Designing a nanobody against a Mucorales thioredoxin-like protein

This site on a thioredoxin-like protein from Mucorales poses a mixed chemical problem. Aliphatic side chains on strands and helices lie among glutamines, serines and acidic residues, so a binder has to cover hydrocarbon without stranding the polar groups beside it. The structures here are models, and every effect on binding is a prediction drawn from them.

Target: MSHPLIVFSKTYCPYSKKAKAILDSFDYSSPYHIVEVDLRDDGDKVKQALGEISGRYTFPNVFVQGTSIGGASEIESMHQQDQLTALLRSEGIIT

Starting nanobody: QVQLVESGGGLVQPGRSLRLSCAASGYTISGKIVAWYRQAPGKQRELVASIFLRGGTYYADSVKGRFTISRDNGKNTVYLQMNSLKPEDTAVYYCNVAVDNYWGQGTQVTVSS

Structure prediction before any mutation:
């Protein structure tokens, strides 16, 4: 298993920054993985692949155990309802 | 083409139980975040319970210990077992697939003496 929590992000995107700020509020045993798509030469190929896998072509796009759990709006909603903590705990990503 | 069909609602007395079902077609619920919401008259829709990718769960404080969400991947169906029902549980209950934002039409639960 390589990376149970991955954030596909653009460095300049306010929504990507918001999602990362929320995820940074948790205490991880290992840092979660970030892919800054705007810094990659193959960024357009990554975007296309993510859209085919998840149906989401926008950023951020947050993956848990290989499944997209959404972007900034979904992450914020789950966090405000205490769902995000429960999800990350259930997947062994935080204690 | 995606459908979520809720069933199992009805009129029951306080203290009784109901089991709601959410059957999906045109969409596979295995490995997805699926939730139950409810909306009482004059109130905003509220989250009741969620089942996560590999079976972890979340419950709103108001239902914790009384409701149980579960999933049968073979039947492509999510359930909400509702025990010790109270009048304040009266609402239309909706099944939702969170990330892809699919919703059922709802099933009425009425708890009344």
């Amino acid at each position: 298993m390589s990376h149970p929590l991955i954030v596909f992000s653009k460095t300049y995107c306010p929504y990507s920054k918001k999602a990362k700020a929320i995820l940074d509020s948790f205490d991880y045993s290992s840092p979660y993985h970030i892919v800054e798509v705007d810094l990659r030469d193959d960024g357009d190929k990554v975007k296309q692949a993510l859209g085919e896998i998840s149906g989401r072509y926008t950023f951020p796009n947050v993956f848990v155990q290989g499944t997209s759990i959404g972007g900034a709006s979904e992450i914020e909603s789950m966090h405000q309802q205490d769902q995000l903590t429960a999800l990350l705990r259930s997947e062994g990503i935080i204690t | 083409q995606v459908q979520l069909v809720e069933s199992g609602g009805g009129l029951v007395q306080p203290g009784r139980s109901l089991r709601l079902s959410c059957a999906a077609s045109g969409y596979t619920i295995s490995g997805k975040i699926v939730a139950w919401y409810r909306q009482a008259p004059g109130k905003q829709r509220e989250l009741v319970a969620s089942i996560f990718l590999r079976g972890g769960t979340y419950y709103a404080d108001s239902v914790k210990g009384r409701f149980t969400i579960s999933r049968d991947n073979g039947k492509n169906t999510v359930y909400l077992q509702m025990n010790s029902l109270k009048p304040e549980d009266t609402a239309v209950y909706y099944c939702n697939v969170a990330v892809d934002n699919y919703w059922g039409q709802g099933t009425q639960v009425t708890v009344s003496s």

Numbering runs sequentially along each chain, not by an antibody scheme. At the start, the binder's CDR2 lies across target V64, T67, A86, L87 and E91, its I33 and V99 meet target I69, and its framework L47 meets target Q81 and Q83. Every mutation is in the binder, and each mutant is compared with the baseline, the best design so far.

1. G31N+I33V gives a large predicted loss. In CDR1, G31 only grazes target T67, while I33 rests against I69. The mutant has no reliable docked structure, so its contacts are unknown. Valine may cover I69 less well, or asparagine may restrict a backbone that glycine leaves flexible.

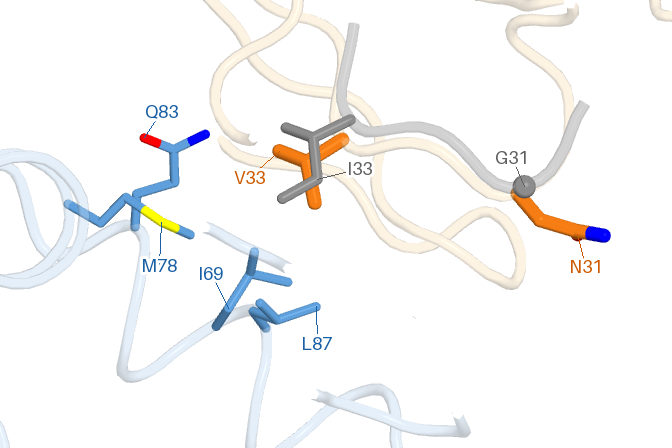
G31N+I33V near target I69, M78, Q83 and L87, with old side chains in gray, new ones in orange and target residues in blue. In every panel, a dashed line is a polar contact in that particular model; some don't hold up in repeat predictions, and the text doesn't count them.

2. With I33V+R54F, predicted binding is much weaker, and again no dependable pose emerges. R54 in CDR2 lies against target Q65 and holds E91 through a salt bridge and a backbone hydrogen bond. Phenylalanine cannot pair with that carboxylate, although I33V, shared with the previous mutant, may also be responsible.

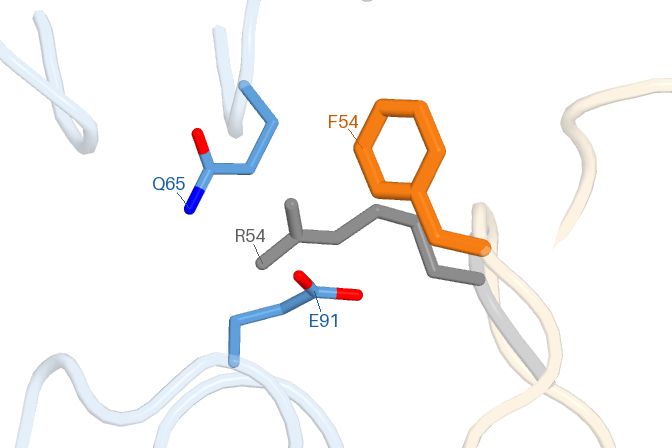
R54F beside target Q65 and E91.

3. S50L+F52M is predicted to destabilize the complex severely. In CDR2, S50 hydrogen bonds to target Q83 and F52 covers A86 and L87. Leucine replaces the hydroxyl with bulk, and methionine replaces a rigid ring with a flexible chain. Either could matter, but the model cannot place this mutant with confidence.

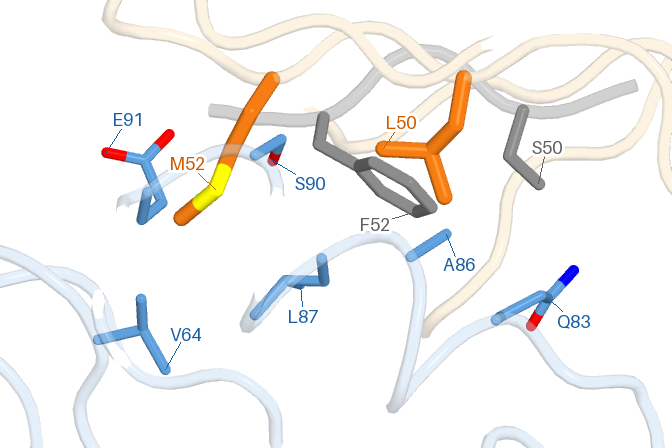
S50L+F52M near target Q83, A86 and L87.

4. L53F+V99P brings a large predicted gain and becomes the baseline. In CDR2, F53 keeps leucine's contacts with target V64, T67 and L87, gives up E91 and reaches I69. In CDR3, P99 keeps I69 and adds E74. The aromatic ring plausibly covers the nonpolar strand surface more fully, while proline may stiffen its loop, though the credit cannot be divided. Elsewhere, binder I33 shifts from I69 to Q83 and L87, and framework Y37 gains a hydrogen bond to the Q81 backbone. Binder L47 loses Q83, and R54 loses its backbone hydrogen bond to E91.

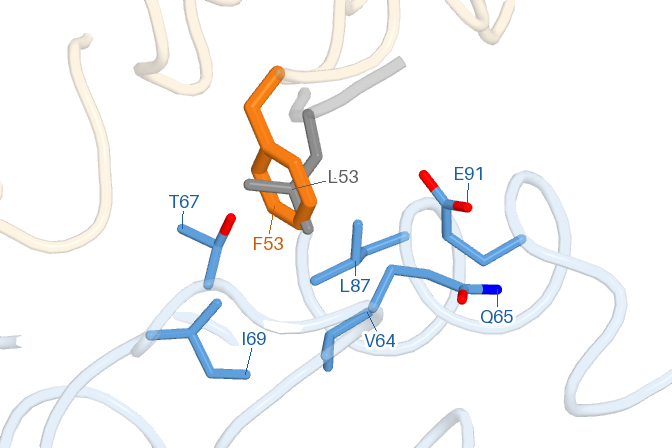
L53F among target V64, T67, I69 and L87.

5. For I33S+R54K, predicted binding is weaker, and the binder docks differently. S33 abandons isoleucine's contacts with target Q83 and L87 and hydrogen bonds to the Q65 backbone. K54 touches E91 and makes a backbone hydrogen bond to it, but lacks arginine's salt bridge. Keeping a positive charge is not enough to preserve that pairing in this pose.

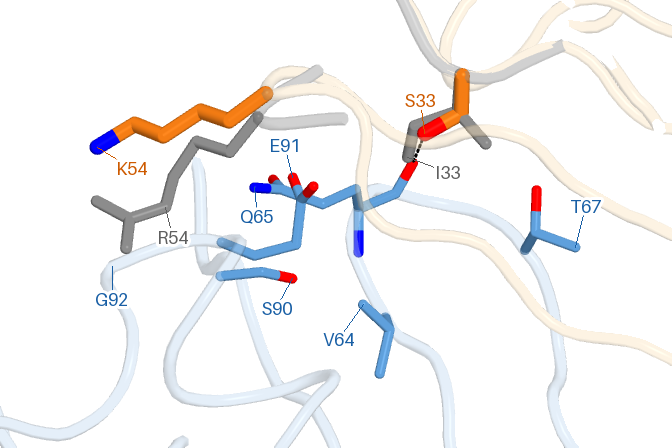
I33S+R54K near target Q65 and E91, with the old binder laid onto the new pose.

6. P99V+N101Y produces a large predicted loss. V99 touches target E74 and M78 but leaves I69. Farther along CDR3, Y101 trades asparagine's hydrogen bond to Q81 for one to E74. Binder I33 also loses Q83 and L87, and L47 loses D82, suggesting that changes in CDR3 can loosen the fit well beyond that loop.

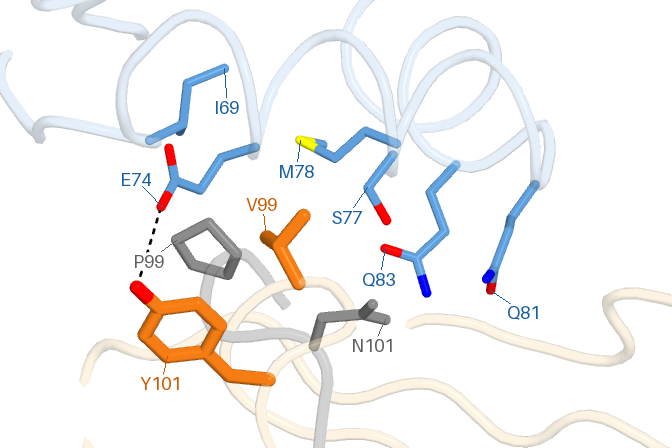
P99V+N101Y near target I69, E74, M78 and Q81.

7. G56A+P99E is predicted to destabilize the complex greatly. A56 in CDR2 only brushes target S90, as glycine does, along with E91. E99 keeps I69 but loses E74, perhaps because the carboxylates repel. Binder I33 slips from Q83 back to I69, F53 comes off I69, and N101 loses its hydrogen bond to Q81.

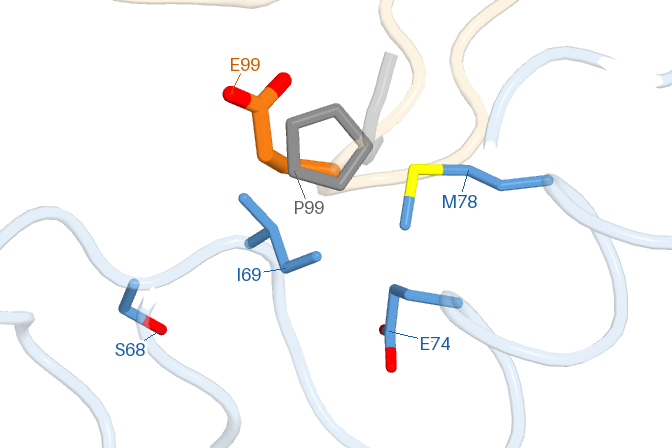
P99E near target I69 and E74.

8. Predicted binding is far weaker with F52V+P99N, which yields no trustworthy pose. F52 spans target A86, L87 and S90, a stretch that the short, branched valine may not reach. Asparagine also puts a polar amide where proline's ring meets I69 and E74.

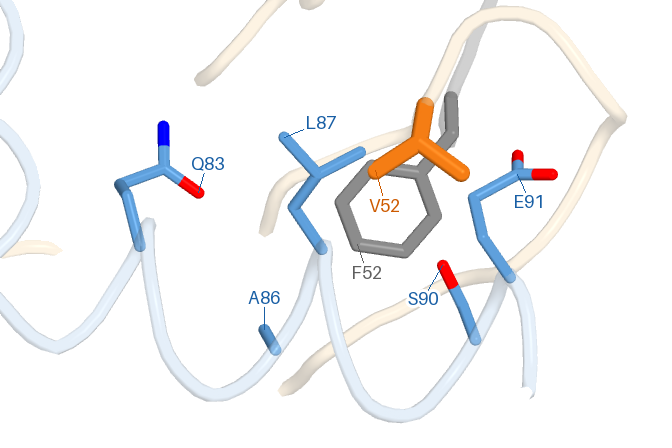
F52V beside target A86, L87 and S90.

9. F53S+R54S leads to a large predicted loss. S53 hydrogen bonds to target T67 but surrenders the ring's contacts with V64, I69 and L87. S54 hydrogen bonds to E91, without the salt bridge or the Q65 contact, and binder T57 gains a backbone hydrogen bond to S90. These new bonds apparently cannot repay the lost nonpolar coverage and charge pairing.

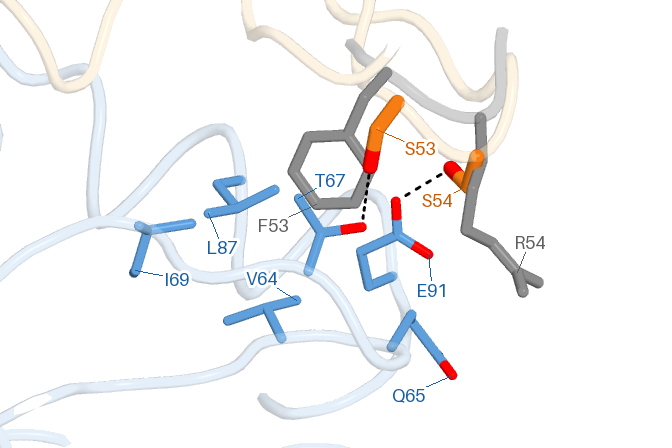
F53S+R54S near target V64, T67, I69 and E91.

10. R54A+N101T shows a predicted loss. A54 has no lasting contact with the target, so the Q65 contact and E91 salt bridge are gone. T101 merely skims target S77 instead of hydrogen bonding to Q81. Both replacements are probably too short to reach their polar partners.

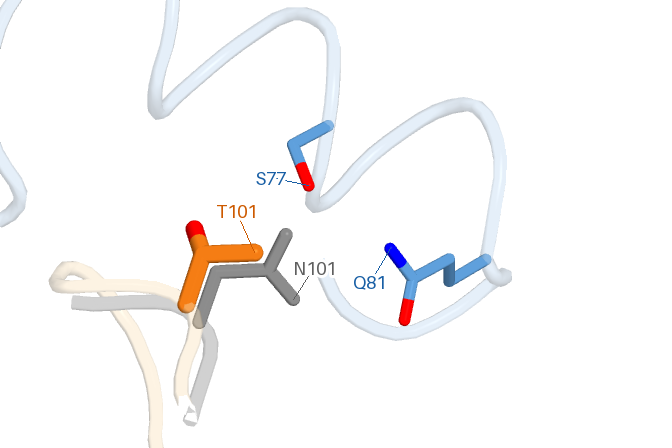
N101T beside target S77 and Q81.

11. F52W+N101Y makes predicted binding much weaker, with no reliable placement on the target. Tryptophan may be too bulky for the helix face at A86, L87 and S90. Tyrosine also removes the amide that bonds to target Q81, and it appears in mutant 6 too, so tryptophan cannot take the blame alone.

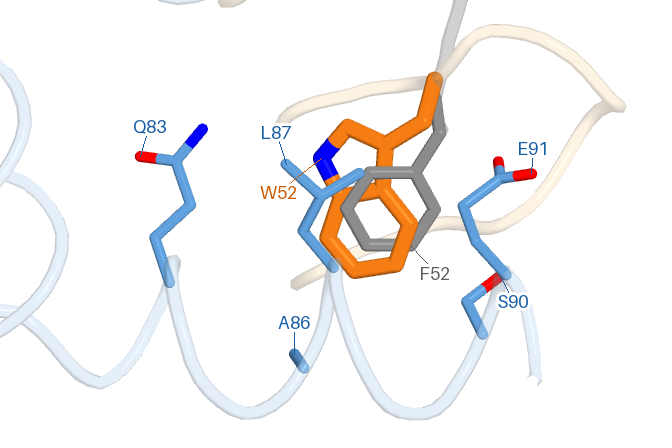
F52W near target A86, L87 and S90.

12. Y58H+P99M carries a large predicted loss. H58 in CDR2 still touches target A86, as tyrosine does, while M99 keeps I69 but loses E74. Binder Y37 loses its hydrogen bond to the Q81 backbone, I33 leaves Q83, and L47 moves from D82 to Q83. Methionine is nonpolar, so proline's value may lie more in its shape and rigidity.

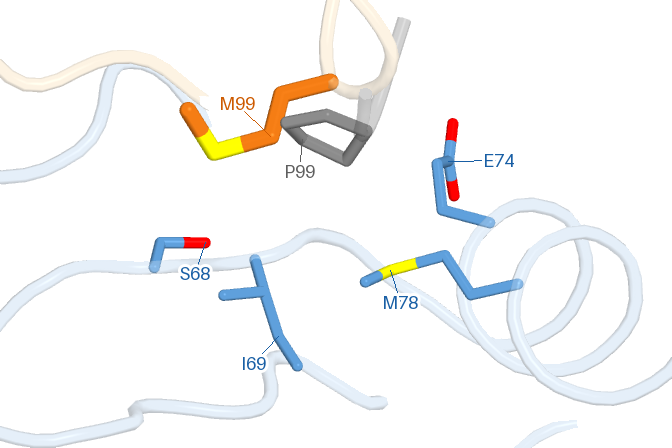
P99M near target I69 and E74.

13. S50K+Y58H is predicted to destabilize the complex sharply, and its pose is unresolved. Lysine puts a long, charged chain where serine hydrogen bonds to target Q83, and histidine offers A86 a smaller, more polar ring. Crowding at position 50 is plausible, but Y58H is also part of the previous loss.

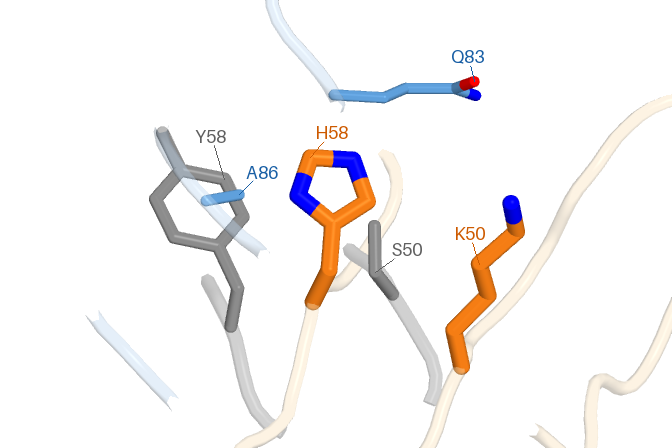
S50K+Y58H beside target Q83 and A86.

14. F52D+T57I gives a predicted gain and is carried forward as the baseline. D52 gives up target A86, keeps L87, touches E91 and hydrogen bonds to S90. I57 in CDR2, like threonine, hardly meets S90. Binder R54 gains contact with E91, while S50 loses its Q83 bond and F53 leaves L87. D52 sits close to the like-charged E91, which would normally be costly. The S90 bond and neighboring R54 may compensate, but a contribution from I57 cannot be excluded.

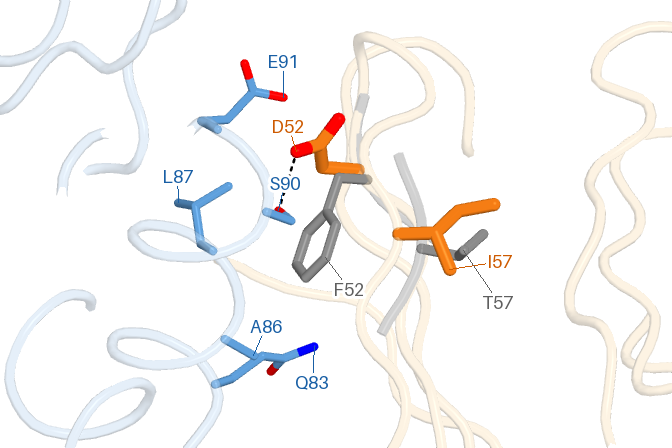
F52D+T57I near target L87, S90 and E91.

15. With G31D+D52A, predicted binding is weaker. D31 remains as marginal to target T67 as glycine. A52 loses the S90 hydrogen bond and only grazes L87 and E91, and binder R54 loses both its close contact and its salt bridge with E91. Removing the like charge brings no net benefit here, perhaps because aspartate helps position the loop.

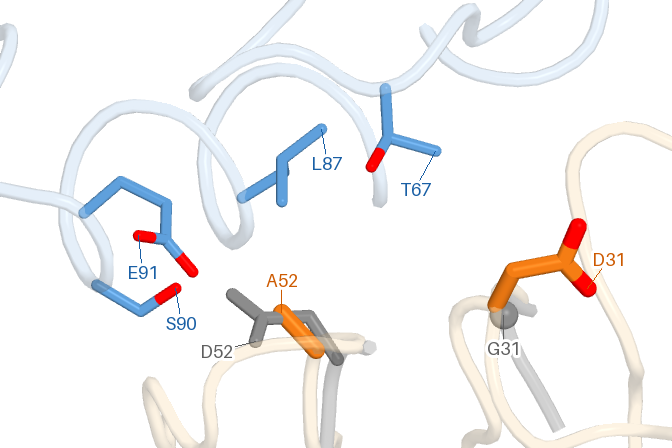
G31D+D52A near target T67, L87, S90 and E91.

16. G56P+Y58L results in a large predicted loss, without a credible docked structure. G56 lies at the fringe of target S90 and E91, where proline could force a different backbone shape on CDR2. Leucine, meanwhile, removes the aromatic ring that rests on A86.

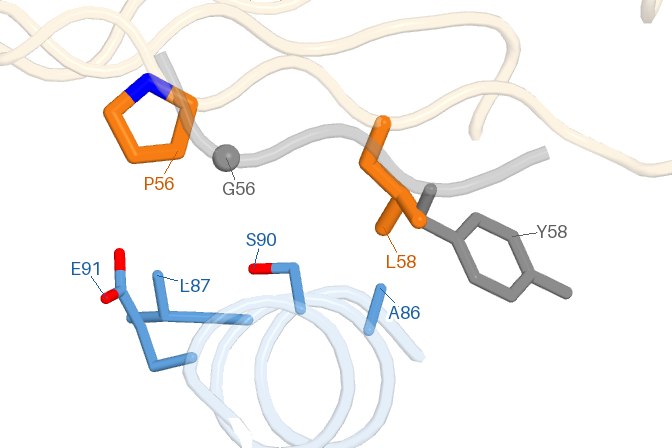
G56P+Y58L near target A86, S90 and E91.

17. Predicted binding falls steeply with R54L+Y58S, and the pose is again uncertain. Leucine cannot reproduce arginine's salt bridge to target E91, and serine offers little surface to cover A86. Both flanks of the CDR2 contact probably suffer.

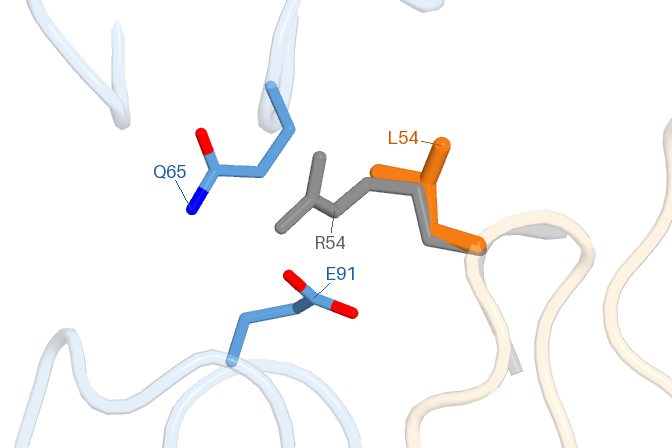
R54L near target Q65 and E91, with the mutant laid onto the baseline's pose.

18. G56S+P99V is predicted to destabilize the complex strongly. S56 touches target S90 and hydrogen bonds to E91, and V99 retains both I69 and E74. Binder L47 does lose D82, and A98 loses M78, but the contacts hardly explain so large a change. Glycine and proline may each be supporting a particular loop shape.

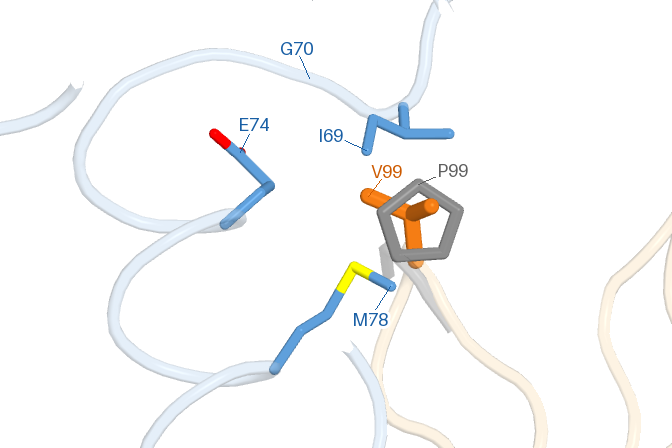
P99V beside target I69, E74 and M78.

19. S50Y+D52R gives a large predicted loss and no dependable pose. S50 only brushes target A86 in the baseline, yet there may be no room for tyrosine. Arginine looks complementary to target E91, but it replaces the aspartate that bonds to S90 and puts another positive charge near binder R54.

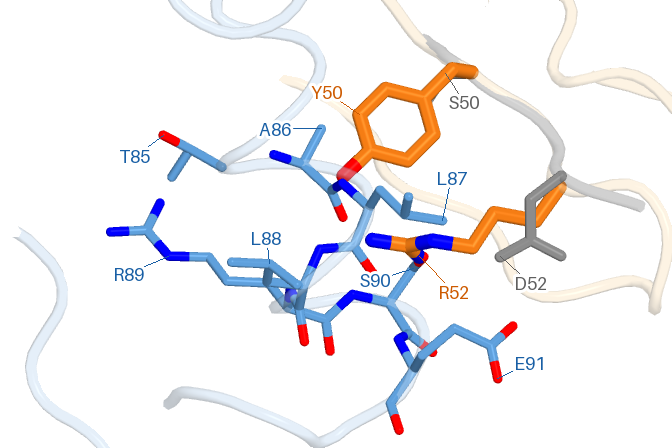
S50Y+D52R near target A86, S90 and E91, with the mutant laid onto the baseline's pose.

The best design overall is mutant 14, carrying F52D+L53F+T57I+V99P. Its predicted binding is much stronger than that of the starting nanobody, and its interface is modeled with confidence.

Final nanobody: QVQLVESGGGLVQPGRSLRLSCAASGYTISGKIVAWYRQAPGKQRELVASIDFRGGIYYADSVKGRFTISRDNGKNTVYLQMNSLKPEDTAVYYCNVAPDNYWGQGTQVTVSS

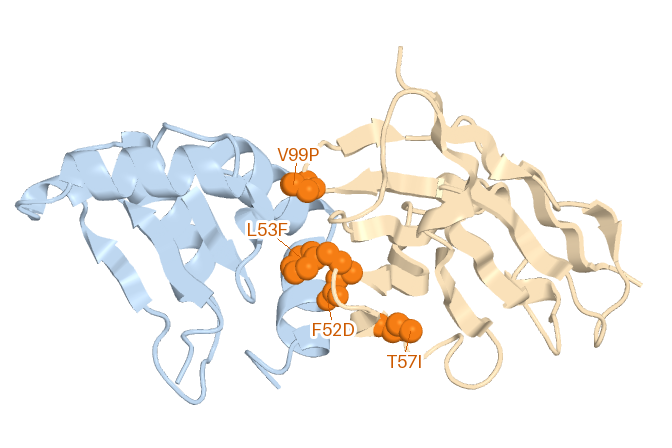
The final complex, with the target in pale blue, the binder in pale orange and the side chains that differ from the start as orange spheres.

For this target, the predictions favor nonpolar coverage bordered by well-placed polar groups. The core is an aromatic ring at binder position 53 over target V64, T67 and I69, proline at 99 against I69 and E74, and isoleucine at 33 against Q83 and L87. Binder Y58 covers target A86, A98 meets M78, and L47 meets D82. Around these, the models favor arginine at 54 to pair with target E91, aspartate at 52 to hydrogen bond to S90, asparagine at 101 for S77 and Q81, and Y37 for the Q81 backbone.

The predictions argue against bulk at binder position 50, replacing G56 or P99, shrinking the side chains at 33, 53 or 58, and giving up the R54 salt bridge. Extra hydrogen bonds do not appear to make up for lost coverage or altered loop shape. Because every mutant changes a pair of residues, each preference for a single position remains an inference.